# Fitting a minibinder to an aromatic surface with charged edges

How does a small helical protein cover exposed aromatic rings while also accommodating the arginines and lysine around them? Rings suit nonpolar neighbors, whereas charged groups need water or a polar partner. That was the problem posed by a site on a polymerase/histidinol phosphatase N-terminal domain-containing protein.

The target sequence, possibly a single domain: MIRADLHIHTCYSIDSLTPLDKIIERCLELAINCIAVADHNTIAGALRLREIAPFKVIIAEEILTPAGEIMGLFLTERISQGLSPQETISRIRSQGGLVAIPHPFGRSLPWNARPLTSVDILSQVDIVETFNSRTPFSGSIARAGRLAREHGKVASVGSDAHTPGEIGRAYVEMPEFDGPTDFLNSLAQGKIFGQRSSYLAHFASTWAKIRKRTLGDSTRTSP

The starting binder, 63 residues long: MEELYEKMYDDISDNPENYSIPILLDLLGELGEEAKKVDDPYFVAMVMDHVMVMLLDKGYEFR

Modelled complex:
Amino acid sequence: MIRADLHIHTCYSIDSLTPLDKIIERCLELAINCIAVADHNTIAGALRLREIAPFKVIIAEEILTPAGEIMGLFLTERISQGLSPQETISRIRSQGGLVAIPHPFGRSLPWNARPLTSVDILSQVDIVETFNSRTPFSGSIARAGRLAREHGKVASVGSDAHTPGEIGRAYVEMPEFDGPTDFLNSLAQGKIFGQRSSYLAHFASTWAKIRKRTLGDSTRTSP
Amino acid sequence: MEELYEKMYDDISDNPENYSIPILLDLLGELGEEAKKVDDPYFVAMVMDHVMVMLLDKGYEFR
């Protein structure tokens, strides 16, 4: 049985300070044996975690496009931000990866003002993240659930953790899997569990972003 | 109340050109006072965080 948190950020994201060893510690404490590490616009943290973690690490990336964020899972190469949604999806597919829409109605900054939910985009998507612990509004969560059902997409879940305390606030219990196709079939059978993160966790990630911008730290991006 | 804060949250995201740095700073102060008055500040705090992130995106330097 897999217990997976499918949306975690590390100190490789601009808005998180969580060290990789702390992520491992929290996962072990919570019996989480699979994570998708989806840092903003980098896979370096995910790659390093896969080397040192005693559990499954899915190499993922939360990729910013002009129209919204797209998550690639099972990646081997970083995908640059700023590409169109279509090109971003194409690059995920060319690596054999799966395409997810993270928190489709959880609002982020201006170029995410409209949900990335057009029929053209959704026809190319495998997964919709229907529960994200950082989505503040119950209506937004309900809309994500409807979107997945209406378009026949597999539902996923993640804490969107940017702090150690948030790890595992959302997870799925699912069968064992091997590779992306098996993962998608296993996830479709999963049981989703989720609790909303505290507003203090949001302030902590905003503070992390402030700190990193004032220090100009670029050491967390690669390759 | 959730619906009011959701609309405010969404308006900031949808219409960033209407929210200059001075407007965002004034709003942040007003939300801070509102947070002191409510029993559960969760939604007010979420809008406050959103305003702070928009300030960062517009180049505001927090001190």

All structures and outcomes here were computed, so the verdicts reflect predicted interface scores rather than measured affinities. Residues numbered up to 63 belong to the binder, and those above 100 to the target. Each mutant was made from, and compared with, the best design so far, called the reference.

## Y to W at position 9, A to M at 45, D to N at 49

The binder's Y9 lay against the target's R107, P136 and F137, and A45 against Y199 and F203. D49 touched H202 and F203 and hydrogen-bonded to T206. Predicted binding was stronger, and this mutant became the reference.

The new residues kept those partners, and W9 added a hydrogen bond to the G106 backbone, although the E6 salt bridge to R143 and the Y42 hydrogen bond to R196 disappeared. Methionine may have covered the rings more fully, and neutral asparagine may have been easier to bury, but the credit could not be divided.

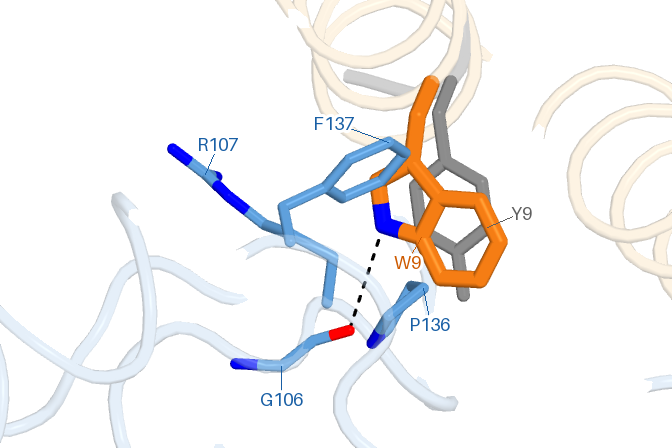
Y to W at position 9, with the old side chain gray, the new one orange, and target residues G106, R107, P136 and F137 blue. Here and below, any dashes link polar atoms that lie close in one sampled model; some don't hold up in repeat predictions, and the text doesn't count them.

## E to N at position 2, Y to E at 42, H to W at 50

E2 rested on F137 and hydrogen-bonded to the side chain and backbone of S138. Y42 contacted P136, R196 and Y199, while H50 met W111. This mutant came out far behind in the prediction.

No reliable bound structure emerged. Replacing a ring with a charge beside P136 and Y199 was one plausible cost.

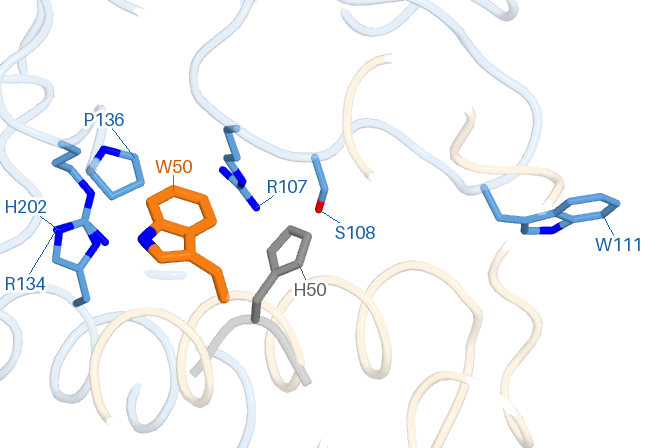
H to W at position 50, with target residues including R107, W111 and H202.

## I to E at position 23, M to I at 46

I23, in the second helix, had no lasting target contact. M46, in the third, sat against P136, Y199 and H202. Predicted affinity increased, and both mutations were carried forward.

I46 kept those neighbors and also reached F137, while W9 gained packing against G106. E23 stayed off the target. A branched, less flexible side chain may have fitted better at 46, though an indirect contribution from E23 remained possible.

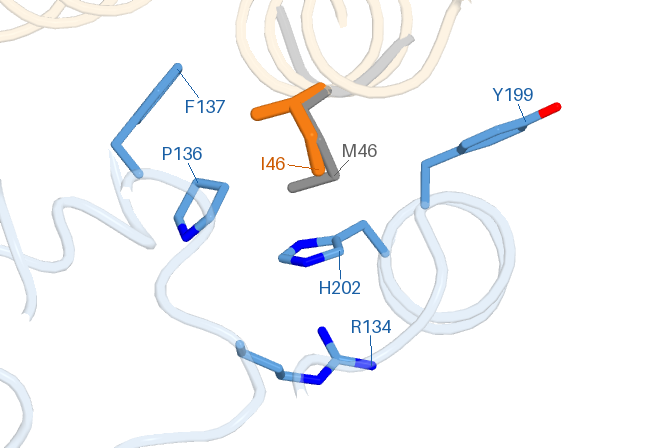
M to I at position 46, among the target's P136, F137, Y199 and H202.

## D to S at position 10, S to R at 13

Both original residues touched R107 from the first helix, and D10 formed a salt bridge with it. By the score, the mutant was greatly inferior.

S10 made no steady contact, and R13 only grazed F105, S108, L109 and P110. The D14 salt bridge to R107 also went, along with some packing by Y5 and W9. An arginine so near the target's R107 may have unsettled this region through bulk or repulsion.

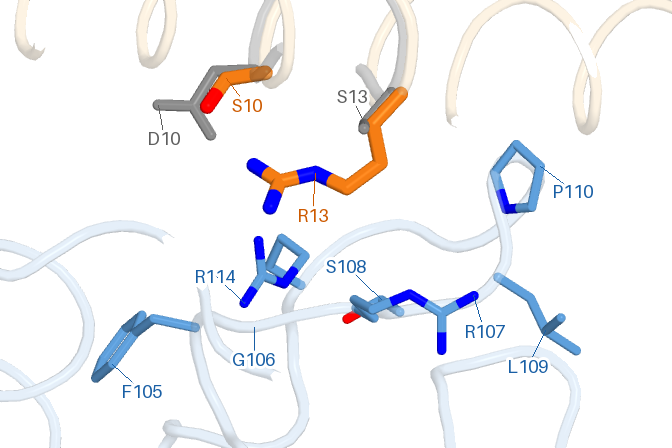
D to S at position 10 and S to R at 13, with target residues F105 through P110 and R114.

## E to V at position 2, Y to H at 42

These mutations replaced the glutamate bonded to S138 and the tyrosine lying against P136, R196 and Y199. The model judged the result much less likely to bind.

The binder could not be placed with confidence, so any explanation rested on chemistry. Valine lacked a hydrogen-bonding side chain, and histidine offered a smaller, more polar ring.

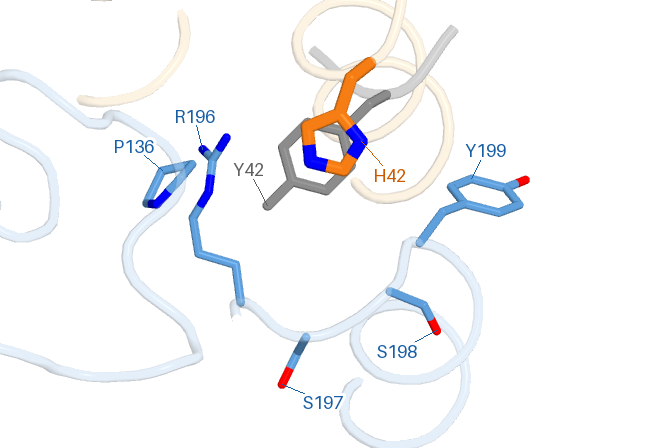
Y to H at position 42, near the target's P136, R196 and Y199.

## E to D at position 6, M to L at 45, F to V at 62

In the reference, E6 touched F137 and hydrogen-bonded to S140, M45 spanned Y199 and F203, and F62 leaned on I210. Predicted affinity decreased sharply.

D6 kept F137 but lost S140, L45 kept Y199 but lost F203, and V62 still met I210. Y42 gained a bond to the S197 backbone, while first-helix packing thinned. All the new side chains were shorter, so lost reach was a reasonable suspect.

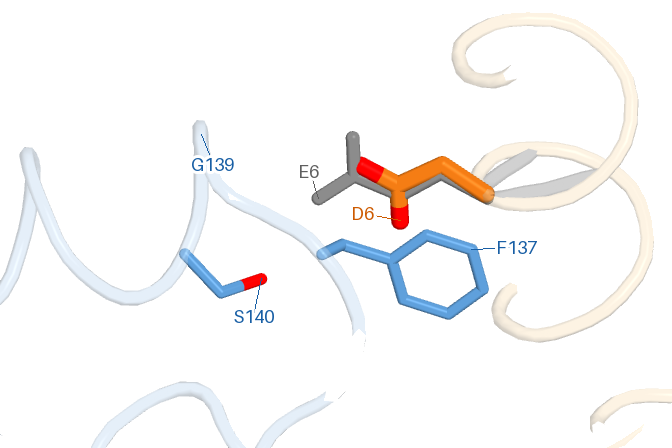
E to D at position 6, beside the target's F137, G139 and S140.

## E to Y at position 2, H to F at 50

E2 engaged F137 and S138, whereas H50 only brushed R107 in this reference. The mutations made predicted binding much weaker.

Y2 lay on F137 without bonding to S138, and F50 found P110. Y5, E6 and W9 also lost contacts, suggesting that the added rings did not compensate for a loosened first helix.

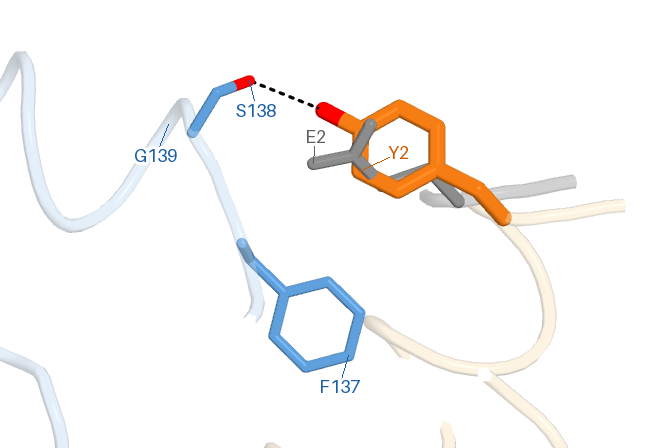
E to Y at position 2, with the target's F137, S138 and G139.

## F to L at position 43, V to Q at 53

On the third helix, F43 contacted F137 and V53 contacted T206. The mutant was far inferior to the reference by the score.

L43 still touched F137, and Q53 met W111 and hydrogen-bonded to T206 and K209. Y5, E6 and D10, however, lost contacts. Perhaps leucine supported the packing around F137 less well, or glutamine's bonds did not repay the cost of shedding water.

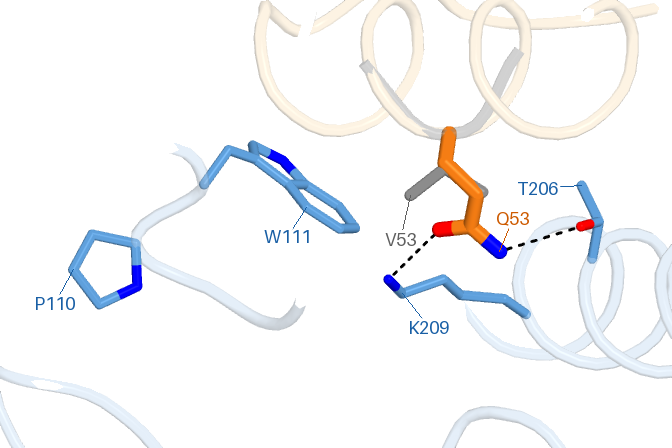
V to Q at position 53, with the target's P110, W111, T206 and K209.

## D to E at position 10, P to W at 41

D10 paired with R107, and P41, in the loop before the third helix, rested on Y199. In the prediction, this mutant fell a long way behind.

E10 still touched R107 but moved its salt bridge to R143, while W41 scarcely reached Y199. Losing proline's rigidity and close fit may have mattered, although the longer acid could also have contributed.

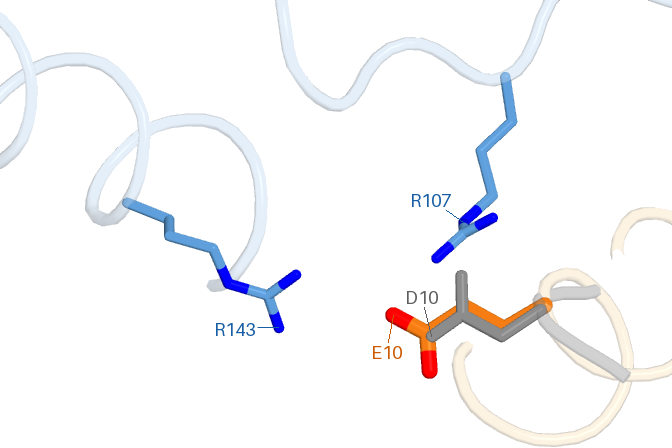
D to E at position 10, with the target's R107 and R143.

## M to F at position 45, H to E at 50

M45 lay across Y199 and F203, and H50 made glancing contact with R107. A large decrease in predicted affinity followed.

F45 retained both aromatic partners, and E50 skimmed S108. D14 and Y42 gained polar contacts, while Y5, W9 and D10 lost some packing. The contacts at the mutated positions did not explain so large a drop.

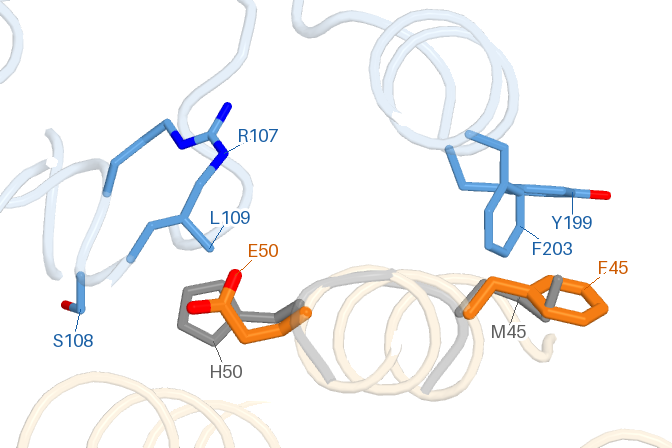
M to F at position 45 and H to E at 50, with the target's R107, S108, Y199 and F203.

## E to Y at position 6, Y to I at 42

E6 met F137 and S140, and the Y42 ring sat among P136, R196 and Y199. Binding became far less likely, by the model.

There was no trustworthy bound arrangement to inspect. The same had happened with glutamate and histidine at 42, pointing to a need for a large aromatic ring, though each had come with other mutations.

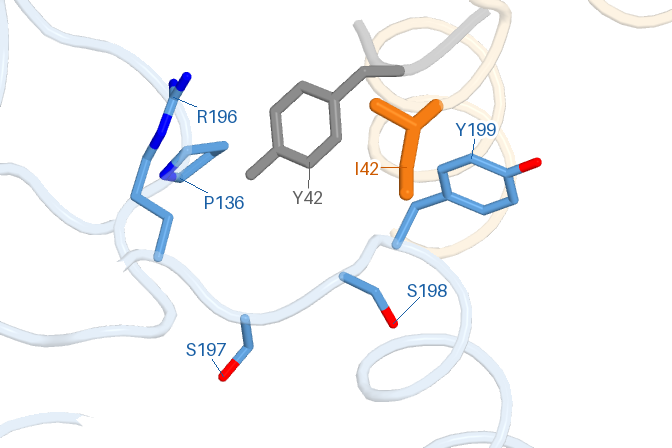
Y to I at position 42, with the mutant overlaid on the earlier design's pose near the target's P136, R196 and Y199.

## E to I at position 2, N to H at 49

E2 touched F137 and bonded to S138, while N49 lay against H202 and F203 and bonded to T206. Predicted binding was substantially weaker.

H49 preserved its contacts and added a hydrogen bond to the H202 backbone. I2 kept only F137, and E6, I46 and V53 lost contacts. Giving up S138 may have outweighed the added bond.

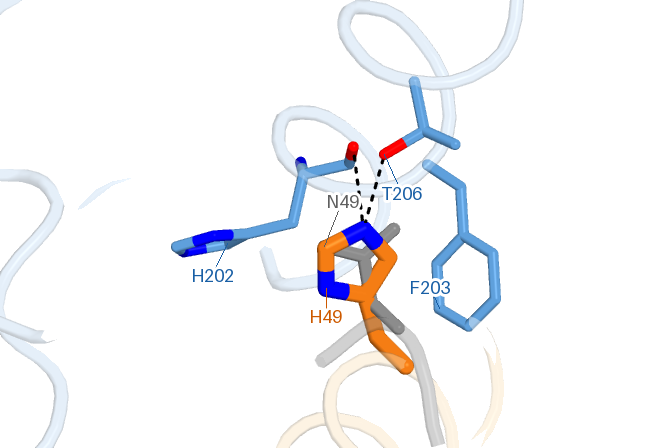
N to H at position 49, beside the target's H202, F203 and T206.

## E to M at position 2, M to Y at 54

Here the glutamate facing F137 and S138 changed together with M54, which rested on P110. The prediction put this mutant far behind the reference.

M2 touched F137 alone, Y54 hardly met L109, and Y5, E6 and I46 lost contacts. Methionine roughly matched glutamate's length, which suggested that reach without a polar tip was insufficient, though Y54 may have shared the blame.

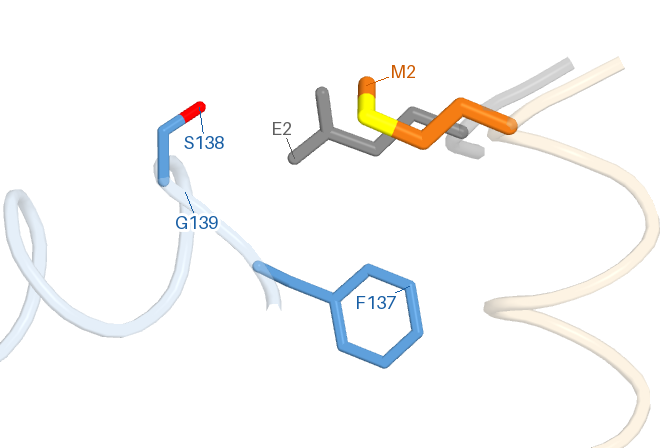
E to M at position 2, near the target's F137, S138 and G139.

## E to D at position 2, D to P at 14, F to Y at 62

E2 bonded to S138, D14 formed a salt bridge with R107, and F62 covered I210. The score rated this combination markedly inferior.

The binder shifted, and neither D2 nor P14 held a steady contact. Y62 stayed on I210 and L56 gained packing on R213, but E6 and W9 lost contacts. Aspartate may have been too short to reach S138, and proline may have disturbed the first helix.

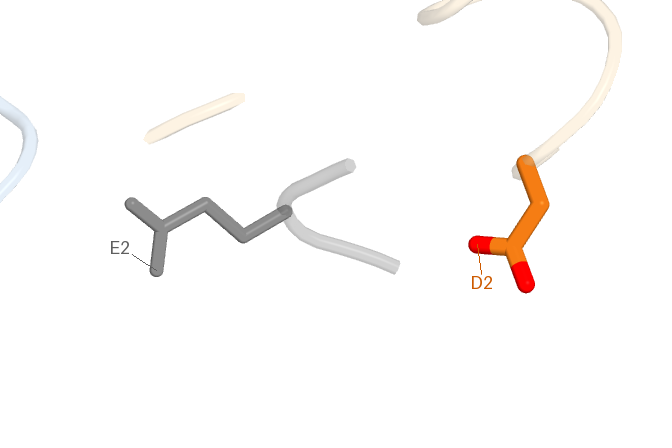
E to D at position 2, with the old binder overlaid on the new pose and no target residue near enough to draw.

## M to Q at position 1, D to N at 10

M1 had no persistent target contact, while D10 lay against R107 and formed a salt bridge with it. This mutant came out ahead in the prediction, and both mutations were kept.

Neither Q1 nor N10 contacted the target steadily. S13 gained packing on W111, while Y5 and I46 lost F137 and V53 lost T206. The salt bridge thus appeared dispensable, but the contacts did not clearly explain the improvement.

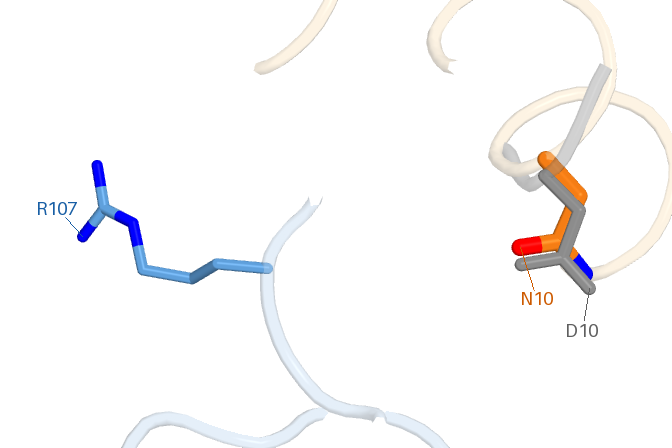
D to N at position 10, with the target's R107.

## What the predictions favored

That mutant was the best overall, and far superior to the starting design by the score. It carried Q1, W9, N10, E23, M45, I46 and N49, and its interface was predicted with confidence.

Its sequence: QEELYEKMWNDISDNPENYSIPELLDLLGELGEEAKKVDDPYFVMIVMNHVMVMLLDKGYEFR

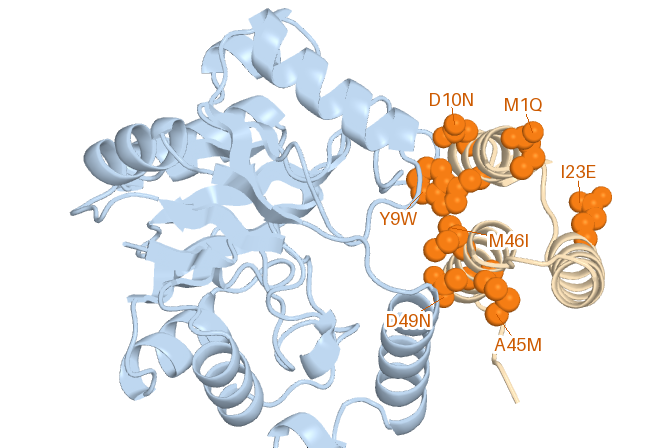
The whole final complex, with the target pale blue, the binder pale orange, and side chains that differ from the start as orange spheres.

Because mutations always came in groups, the preferences at single positions remained inferences. On the first helix, the predictions favored glutamate at 2, long and polar enough to bond with S138, glutamate at 6 against F137, and tryptophan at 9 across G106, R107 and F137. Neutral asparagine sufficed at 10, and a small serine at 13 fitted against S108, W111 and N112.

On the third helix, they favored aromatic rings at 42 and 43, flexible methionine at 45 and branched isoleucine at 46, together covering the patch formed by P136, F137, Y199, H202 and F203. Asparagine at 49 supplied a neutral partner for T206. Farther along, H50, V53 and M54 gathered around W111, and D57 paired with K209 and R213.

The predictions argued against combinations that replaced E2 or Y42, shortened the side chains at 6 and 45, or introduced arginine at 13, proline at 14 or tryptophan at 41. Extra bulk or hydrogen bonds offered no assurance of a gain. The favored binder covered the target's rings closely and placed polar groups of suitable length at their edges.